The target is a lipoprotein from Betaproteobacteria, or possibly one domain of it.

Target sequence: MTGCASVEMIKASPEKISSINGKTLTTVNYEKPDFIASTPEKAMFGVLGVIAMVSAGNDLVKNNNIDDPAVMLTKELKNKLADRLKSKEIKEVINLSDDSTNEIKKTVEAGSLVFDVKTLGWTFNYFPTNWTHYRVIYSARARLLDPVDGKIIAQVPCTYVSDDEKTAASYDQLTANNASLLKEKLTAAAKACGTIFEQNIFAG

Starting nanobody (VHH), numbered sequentially along the chain: EVQLQASGGGLVQAGGSLRLSCAASRSISDFFALGWYRQAPGKQRELVASIMWDGVTHYPDSVKGRFAISRDNAENTVYLQMNSLKPEDTAVYYCNTATWSGRQFWGQGTQVTVSS

This is the structural model for those sequences.
Amino acid sequence: MTGCASVEMIKASPEKISSINGKTLTTVNYEKPDFIASTPEKAMFGVLGVIAMVSAGNDLVKNNNIDDPAVMLTKELKNKLADRLKSKEIKEVINLSDDSTNEIKKTVEAGSLVFDVKTLGWTFNYFPTNWTHYRVIYSARARLLDPVDGKIIAQVPCTYVSDDEKTAASYDQLTANNASLLKEKLTAAAKACGTIFEQNIFAG
Amino acid sequence: EVQLQASGGGLVQAGGSLRLSCAASRSISDFFALGWYRQAPGKQRELVASIMWDGVTHYPDSVKGRFAISRDNAENTVYLQMNSLKPEDTAVYYCNTATWSGRQFWGQGTQVTVSS
């Protein structure tokens, strides 16, 4: 998987977990990323067609009030993570503009651990063999980090693909009824990635 | 902030072949789409080849079967193999990319000249 292979898996060692027990846990979520509605007529313009795909995708997200799955992921995982880390307090930062250590440092108390979930990409795309039907593709990354020194304690990538050719929906089916089917598939992506993050943040 | 460096152009006889390269300053696995465009004097820039993040390729009829786009993620490089070149393929060739947010980056052009 070319897109997801760039995020290295790093699991928190038991020794590292022992050294950070009891710290405040701050969750971080980011501004909603652009959604790409990749259709064959726009894709035939190559790279230039991507602007139109983003415009169409952002209109779908806005007009149907579609939430970023990373927010659901944070909500599902934060208490479990705090319990494992023996954190006394959970704090929240939302709508951060980027994920650099410098931006995080500006908003998080010194000595706090950071758990963040970032949607790296969310899209639907047609099949090479069936241009009228679409799969939903979701990529995300979860991190546990110390913002003071910028060290990544854990980092877990996830990629989810909703369908194969037998189960895929048409564009009209995905976008009908306030995009209810698209929302359902994005919720399934969040649940699948939540399981992957929960299983892989800790080495033991 | 992404730099793209296209190379491999030159003068070639009709029927010949060239391979263009486009080196990126960061991982090409970060891009949603990669492509090559060309522009001949007095004409609009046109798509020559594109490859999507999932490997799907697109070509206009004018080059289909003669040109092939590929990528090497380890080398952060996109290629355009051009075979059976014709004088009408003479143009400046540009590589470009789009991110998952739709931002686009363009390389400097490389001249391809096909003599009759």
């Amino acid at each position: 998987m070319t897109g997801c292979a760039s995020v290295e898996m790093i699991k928190a060692s038991p020794e590292k977990i022992s050294s950070i027990n009891g710290k405040t846990l701050t969750t971080v979520n980011y501004e909603k990323p652009d959604f790409i509605a990749s259709t064959p007529e726009k894709a035939m313009f190559g790279v230039l067609g991507v602007i139109a795909m983003v415009s169409a995708g952002n209109d779908l997200v806005k007009n149907n009030n579609i939430d970023d799955p990373a927010v659901m992921l944070t909500k599902e995982l934060k208490n479990k993570l705090a319990d494992r880390l023996k954190s006394k307090e959970i704090k929240e930062v939302i709508n951060l503009s980027d994920d650099s250590t410098n931006e995080i440092k500006k908003t998080v108390e010194a000595g706090s651990l950071v758990f963040d979930v970032k949607t790296l990409g969310w899209t639907f795309n047609y099949f090479p063999t069936n241009w009228t039907h679409y799969r939903v593709i979701y990529s995300a990354r979860a991190r546990l980090l110390d913002p003071v020194d910028g060290k990544i304690i854990a980092q877990v990538p996830c990629t989810y693909v909703s369908d194969d050719e037998k189960t895929a929906a048409s564009y009209d089916q995905l976008t009908a009824n306030n995009a209810s089917l698209l929302k359902e598939k994005l919720t399934a992506a969040a649940k699948a990635c939540g399981t992957i993050f929960e299983q892989n943040i800790f080495a033991g | 902030e992404v730099q793209l460096q296209a190379s491999g152009g030159g003068l070639v006889q009709a029927g010949g072949s060239l391979r263009l390269s486009c080196a990126a300053s960061r991982s090409i696995s970060d891009f949603f789409a990669l492509g090559w465009y060309r522009q001949a004097p007095g004409k609009q820039r046109e798509l020559v080849a594109s490859i999507m993040w999932d490997g799907v390729t697109h070509y206009p009829d004018s080059v289909k079967g003669r040109f092939a786009i590929s990528r090497d993620n380890a080398e952060n490089t996109v290629y355009l193999q051009m075979n059976s070149l014709k004088p009408e393929d003479t143009a400046v060739y540009y590589c470009n990319t789009a991110t998952w947010s739709g931002r686009q980056f363009w390389g400097q052009g490389t001249q391809v000249t096909v003599s009759s």

All structures and binding effects described here come from computation, and none has been measured.

The first candidate makes the substitution A98F in the nanobody's CDR3, where alanine packs against V50 on a target helix. It is predicted to diminish binding, and the starting design remains the current lead. No reliable pose emerges for the variant, but a phenyl ring may simply be too large for a space that a methyl group already spans.

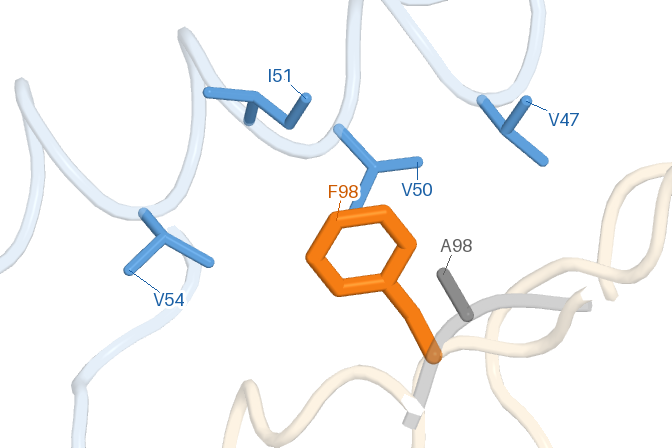
A98F beside target V47, V50, I51 and V54, with the old side chain in gray, the new one in orange and target residues in blue. Throughout, dashed lines are the polar contacts of just the one model drawn; the text goes by what most predictions agree on, which may be fewer bonds.

D30N alters a CDR1 aspartate that only grazes target S6. The calculation disfavors it, and D30 stays. The variant cannot be placed with confidence. Asparagine keeps the shape of aspartate while removing its charge, so the carboxylate may matter, although so faint a contact does not explain why.

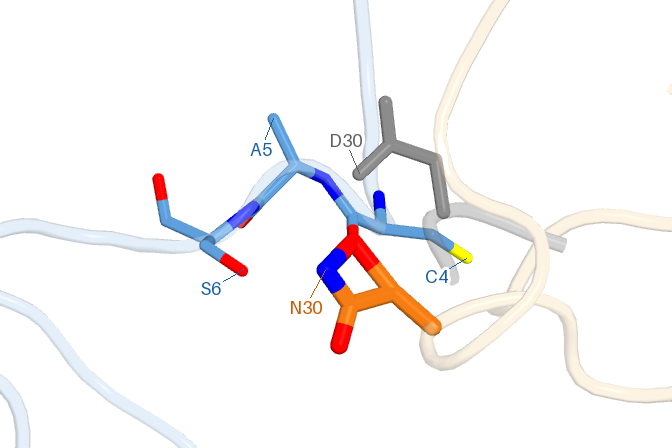
D30N near target C4, A5 and S6.

A98G removes the methyl group that rests on target V50. This candidate ranks worse than the current lead and has no dependable pose. Glycine gives up a nonpolar contact and loosens the backbone. Together with the phenylalanine result, this suggests that position 98 needs a side chain, but a small one.

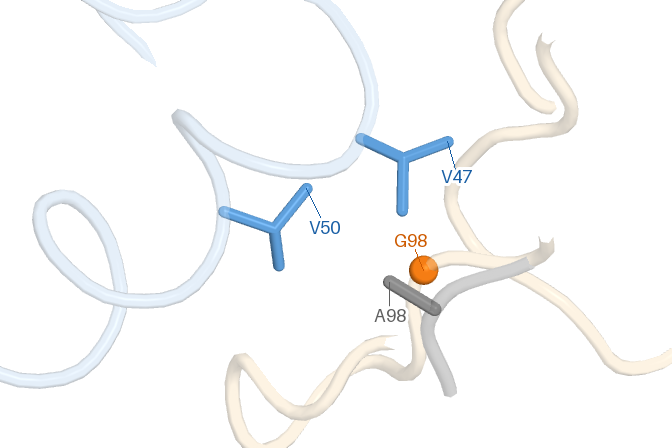
A98G, laid onto the earlier design's pose, with target V47 and V50.

In CDR2, V56I lengthens a side chain that packs against P128 in a target loop. The substitution is predicted to boost binding greatly, and this candidate becomes the current lead. Isoleucine keeps P128 and also reaches target Y126, probably because its extra carbon covers more nonpolar surface while retaining valine's branched shape. Other contacts shift too. Binder H58 trades its hydrogen bond to Y126 for one to the backbone of target A43, and binder W100 gains packing on target C4 and a hydrogen bond to the backbone of G3.

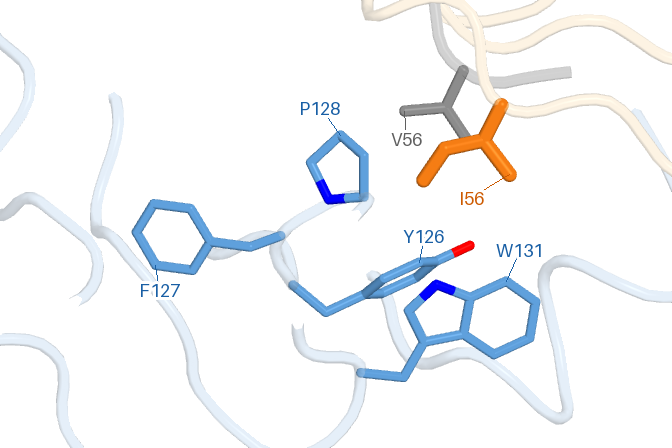
V56I with target Y126, F127, P128 and W131.

A33G trims a CDR1 alanine that lies against V47 of the target's helical region. It is predicted to be severely damaging and is dropped. With no trustworthy pose to inspect, a reasonable inference is that glycine leaves V47 less covered and makes CDR1 more flexible.

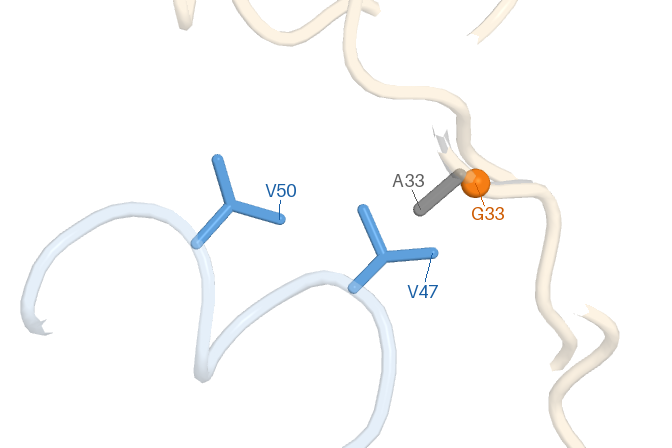
A33G beside target V47 and V50.

W100I replaces a CDR3 tryptophan that packs on target G3, C4 and T123 and hydrogen-bonds to the G3 backbone. The candidate ranks far below the current lead, and its binding mode is unresolved. Isoleucine is hydrophobic but lacks the broad indole ring and its NH group, so nonpolar character alone seems insufficient here.

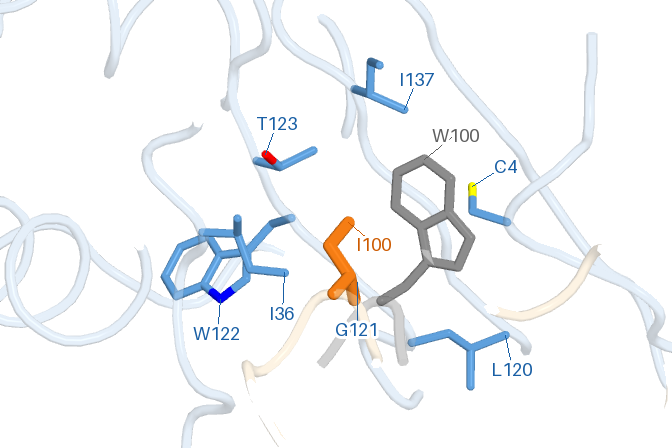
W100I, laid onto the earlier design's pose, with target residues including C4, I36, T123 and I137.

A33I enlarges the CDR1 alanine that contacts target V47. The calculation favors it, and the current lead now carries both I33 and I56. The new side chain packs on G46 as well as V47. Because glycine has no side chain, target G46 plausibly leaves room for a larger aliphatic partner. Binder W100 also picks up target I137. The gain comes despite losses: binder F32 leaves target V50, binder S50 loses its packing on G46, and H58 loses its hydrogen bond to A43.

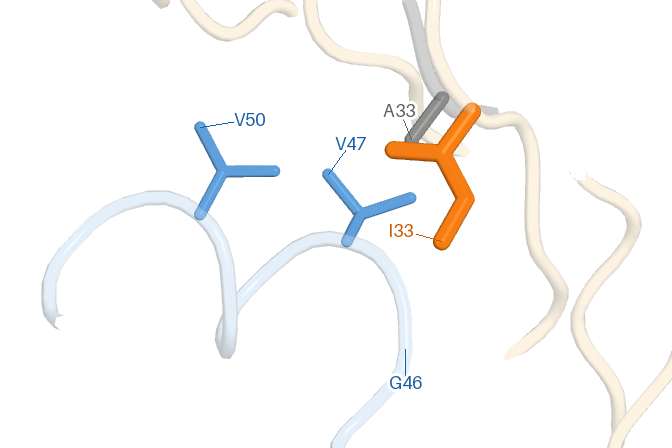
A33I with target G46, V47 and V50.

W100D puts an acidic residue in place of the tryptophan, which now rests on target G3, T123 and I137. It is predicted to be strongly deleterious, so W100 is retained. Aspartate merely brushes target T2, I36 and V54. Binder F32 and I33 gain contacts on the target helix, but framework Y37 loses its hydrogen bonds to the backbone of target V47 and L48. As with isoleucine, the likely problem is loss of the large ring, here compounded by a charge near nonpolar surface.

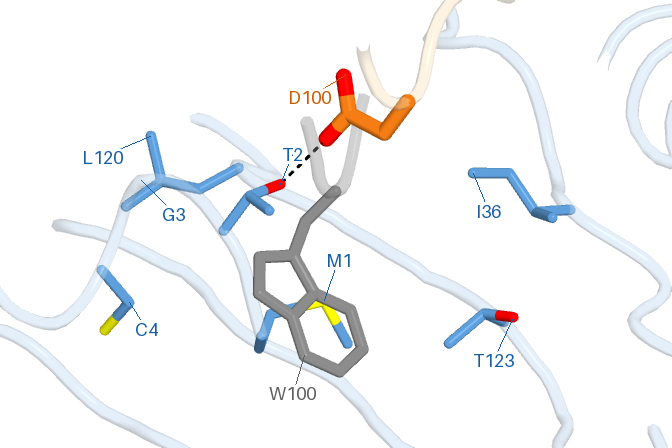
W100D with target residues including T2, G3, I36 and T123.

The next candidate combines D30L in CDR1 with D54S in CDR2. In the current lead, D30 packs on target G3, while D54 packs on target P128 and forms a salt bridge with R135. The pair is predicted to diminish binding and is not kept. L30 only skims G3, A5 and S6, and S54 makes marginal contact with P128 and R135. Losing the salt bridge is a plausible cost, but removing the charge at position 30 was already unfavorable, so the effect cannot be assigned to either substitution.

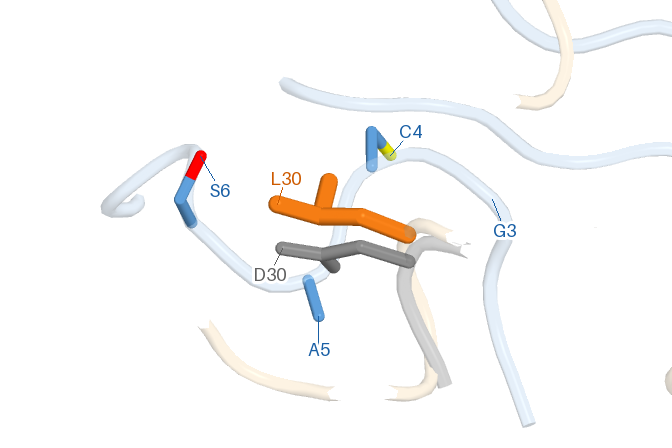
D30L beside target G3, C4, A5 and S6.

Q104N shortens a CDR3 glutamine that both packs on target V47 and hydrogen-bonds to its backbone. The calculation strongly disfavors the change, and the current lead stands. Asparagine still touches V47, but the hydrogen bond is gone. The amide is the same in both residues, which points to insufficient reach toward the helix as a likely cause.

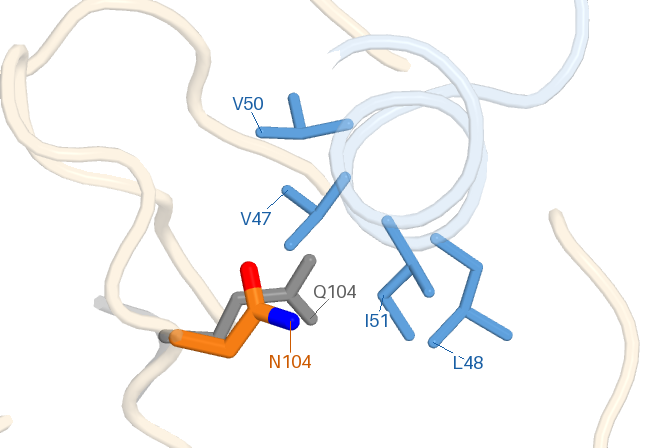
Q104N with target V47, L48, V50 and I51.

I33F and L34Y together place aromatic rings at adjacent CDR1 positions. Binder I33 packs on target G46 and V47, whereas L34 has only a glancing contact with V47. This candidate ranks much worse, and neither substitution is adopted. No credible pose is obtained. Phenylalanine might crowd the helix, or tyrosine might disturb the nanobody's own packing, and the paired change cannot distinguish these possibilities.

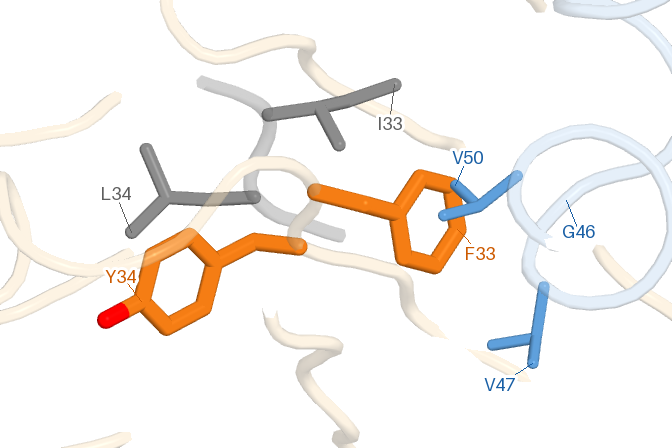
I33F and L34Y near target G46, V47 and V50.

I56F exchanges the CDR2 isoleucine lying on target Y126 and P128 for an aromatic residue. It is predicted to be highly damaging, and I56 stays. Phenylalanine keeps both contacts and adds target W131, while binder W53 gains target T2 and binder Q104 gains target I51. However, binder F32 loses target S38, D54 loses P128, and W100 loses I137. The ring may shift the binder enough to spoil its fit elsewhere, in which case touching more of the target locally is a poor trade.

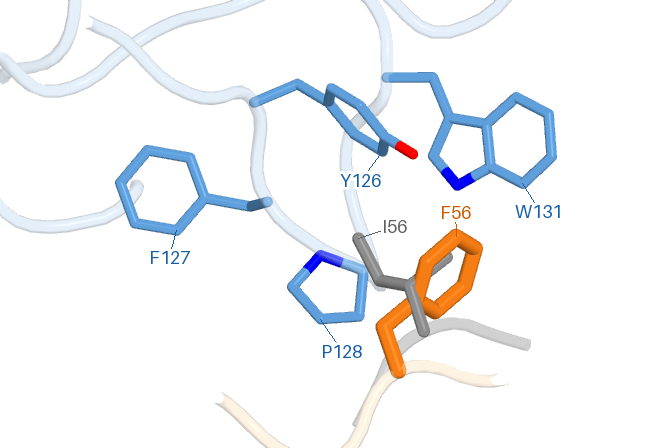
I56F with target Y126, F127, P128 and W131.

S101Y changes a CDR3 serine that lies just within reach of target D34, I36 and L120. The calculation heavily disfavors it, and the serine is kept. The variant's placement is too uncertain to reveal a cause. Light contact need not mean free space, and tyrosine may crowd the target or alter the loop that presents W100.

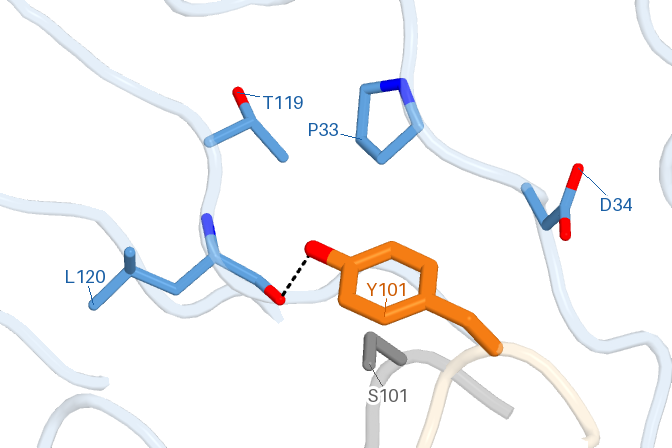
S101Y near target P33, D34, T119 and L120.

In CDR2, W53N replaces a tryptophan that packs on the target strand residues R135 and I137. It is predicted to diminish binding sharply and is set aside. No convincing pose is found. An indole can lie against both an arginine and an aliphatic side chain, and a small amide probably cannot supply that surface.

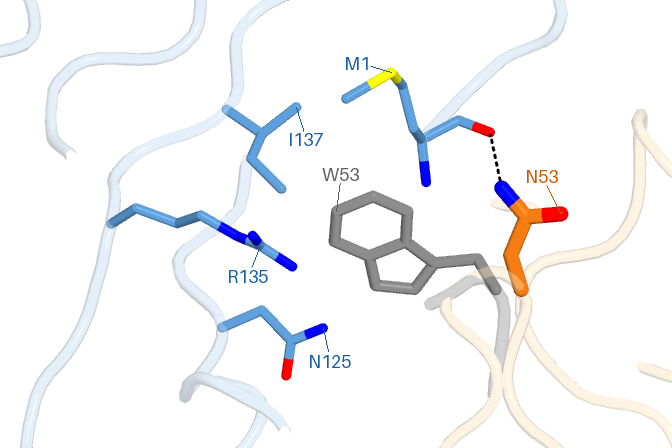
W53N with target M1, N125, R135 and I137.

S50Q lengthens a CDR2 serine that makes only slight contact with target A43 and G46. The candidate ranks far worse than the current lead, which is unchanged. It has no well-defined pose, so the reason is tentative: these small target residues allow a close approach that a long polar side chain could obstruct.

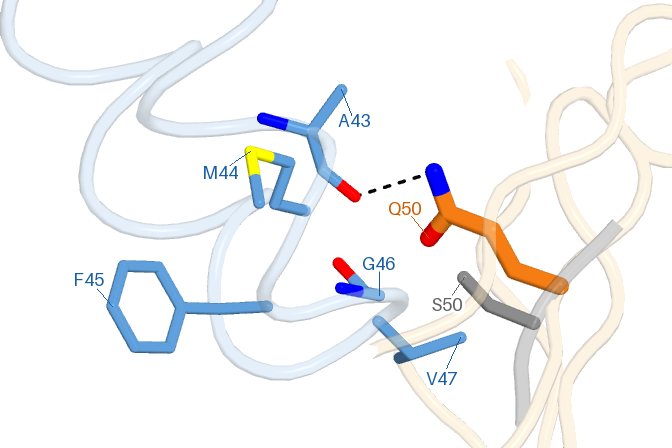
S50Q beside target A43, M44, F45, G46 and V47.

A98Y introduces tyrosine at the CDR3 alanine that packs on target V50. It is predicted to be markedly deleterious, so A98 remains. Tyrosine contacts V47, V50 and V54, and binder F32 and I33 also gain contacts on that helix. Meanwhile F32 loses target S38, and binder W53 and D54 lose their packing on target R135 and P128, respectively. The bulky ring seems to be accommodated at the expense of CDR2, consistent with the preference for alanine over phenylalanine.

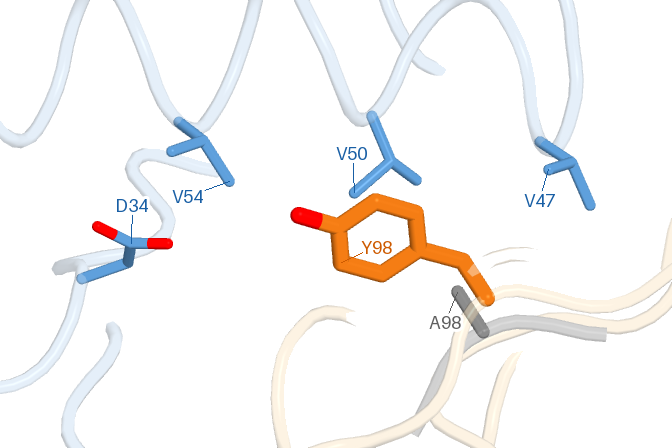
A98Y with target D34, V47, V50 and V54.

Another candidate pairs L34M in CDR1 with Q104H in CDR3. Binder L34 scarcely contacts target V47, while Q104 packs on it and hydrogen-bonds to its backbone. The combination is predicted to be advantageous and becomes the current lead. M34 remains marginal at the interface, H104 packs on V47 and I51, and binder F32 regains target V50. Histidine makes no hydrogen bond to V47, so that bond is not indispensable, and its ring may compensate with packing that asparagine could not provide. Methionine could also contribute from within the nanobody, and neither substitution can be credited alone.

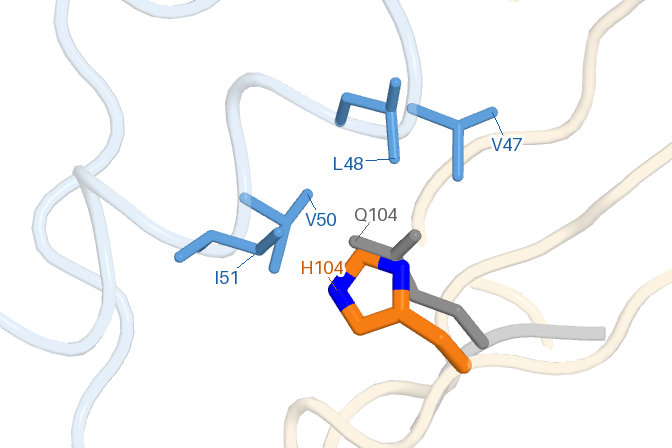
Q104H with target V47, L48, V50 and I51.

The best design overall carries A33I, L34M, V56I and Q104H. It ranks far better than the starting nanobody, and its interface is predicted with confidence.

Final sequence: EVQLQASGGGLVQAGGSLRLSCAASRSISDFFIMGWYRQAPGKQRELVASIMWDGITHYPDSVKGRFAISRDNAENTVYLQMNSLKPEDTAVYYCNTATWSGRHFWGQGTQVTVSS

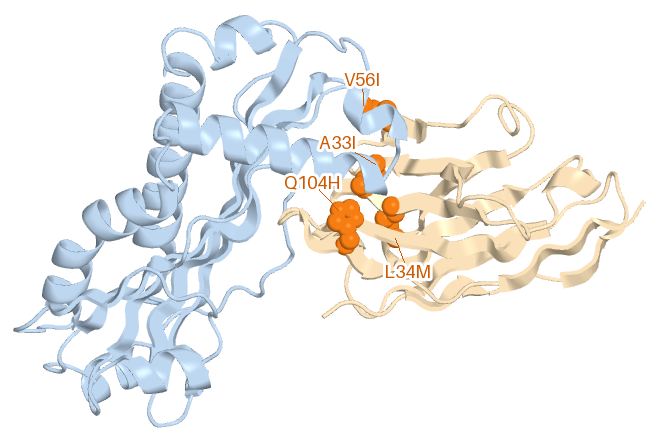
The final complex, with the target in pale blue, the binder in pale orange and side chains that differ from the start as orange spheres.

The predictions favor a binder that fits closely around the target's largely nonpolar helical stretch from A43 to I51. Binder I33 supplies a branched aliphatic side chain against G46 and V47, A98 a small one against V50, and H104, favored in combination with M34, a compact ring against V47 and I51. Binder F32, H58 and N96 add packing, as do framework L47 and W106, while framework Y37 hydrogen-bonds to the backbone of target F45, V47 and L48. These supporting residues were not varied, so their roles rest on the modelled structure alone.

On the neighboring strands and loops, the calculations favor tryptophan at binder positions 53 and 100, covering target N125, R135 and I137 and target G3, T123 and I137, respectively. Isoleucine is preferred at position 56, against target Y126 and P128. The favored designs also keep D54 paired with target R135 and D30 near the target's N-terminus, although the value of D54 was never tested alone.

The predictions argue against glycine at binder positions 33 and 98, smaller replacements for W53 or W100, and asparagine at 104. They also disfavor aromatic bulk at 56, 98 and 101 or jointly at 33 and 34, and glutamine at 50. This target appears to reward modest additions of nonpolar surface that leave the rest of the interface largely in place.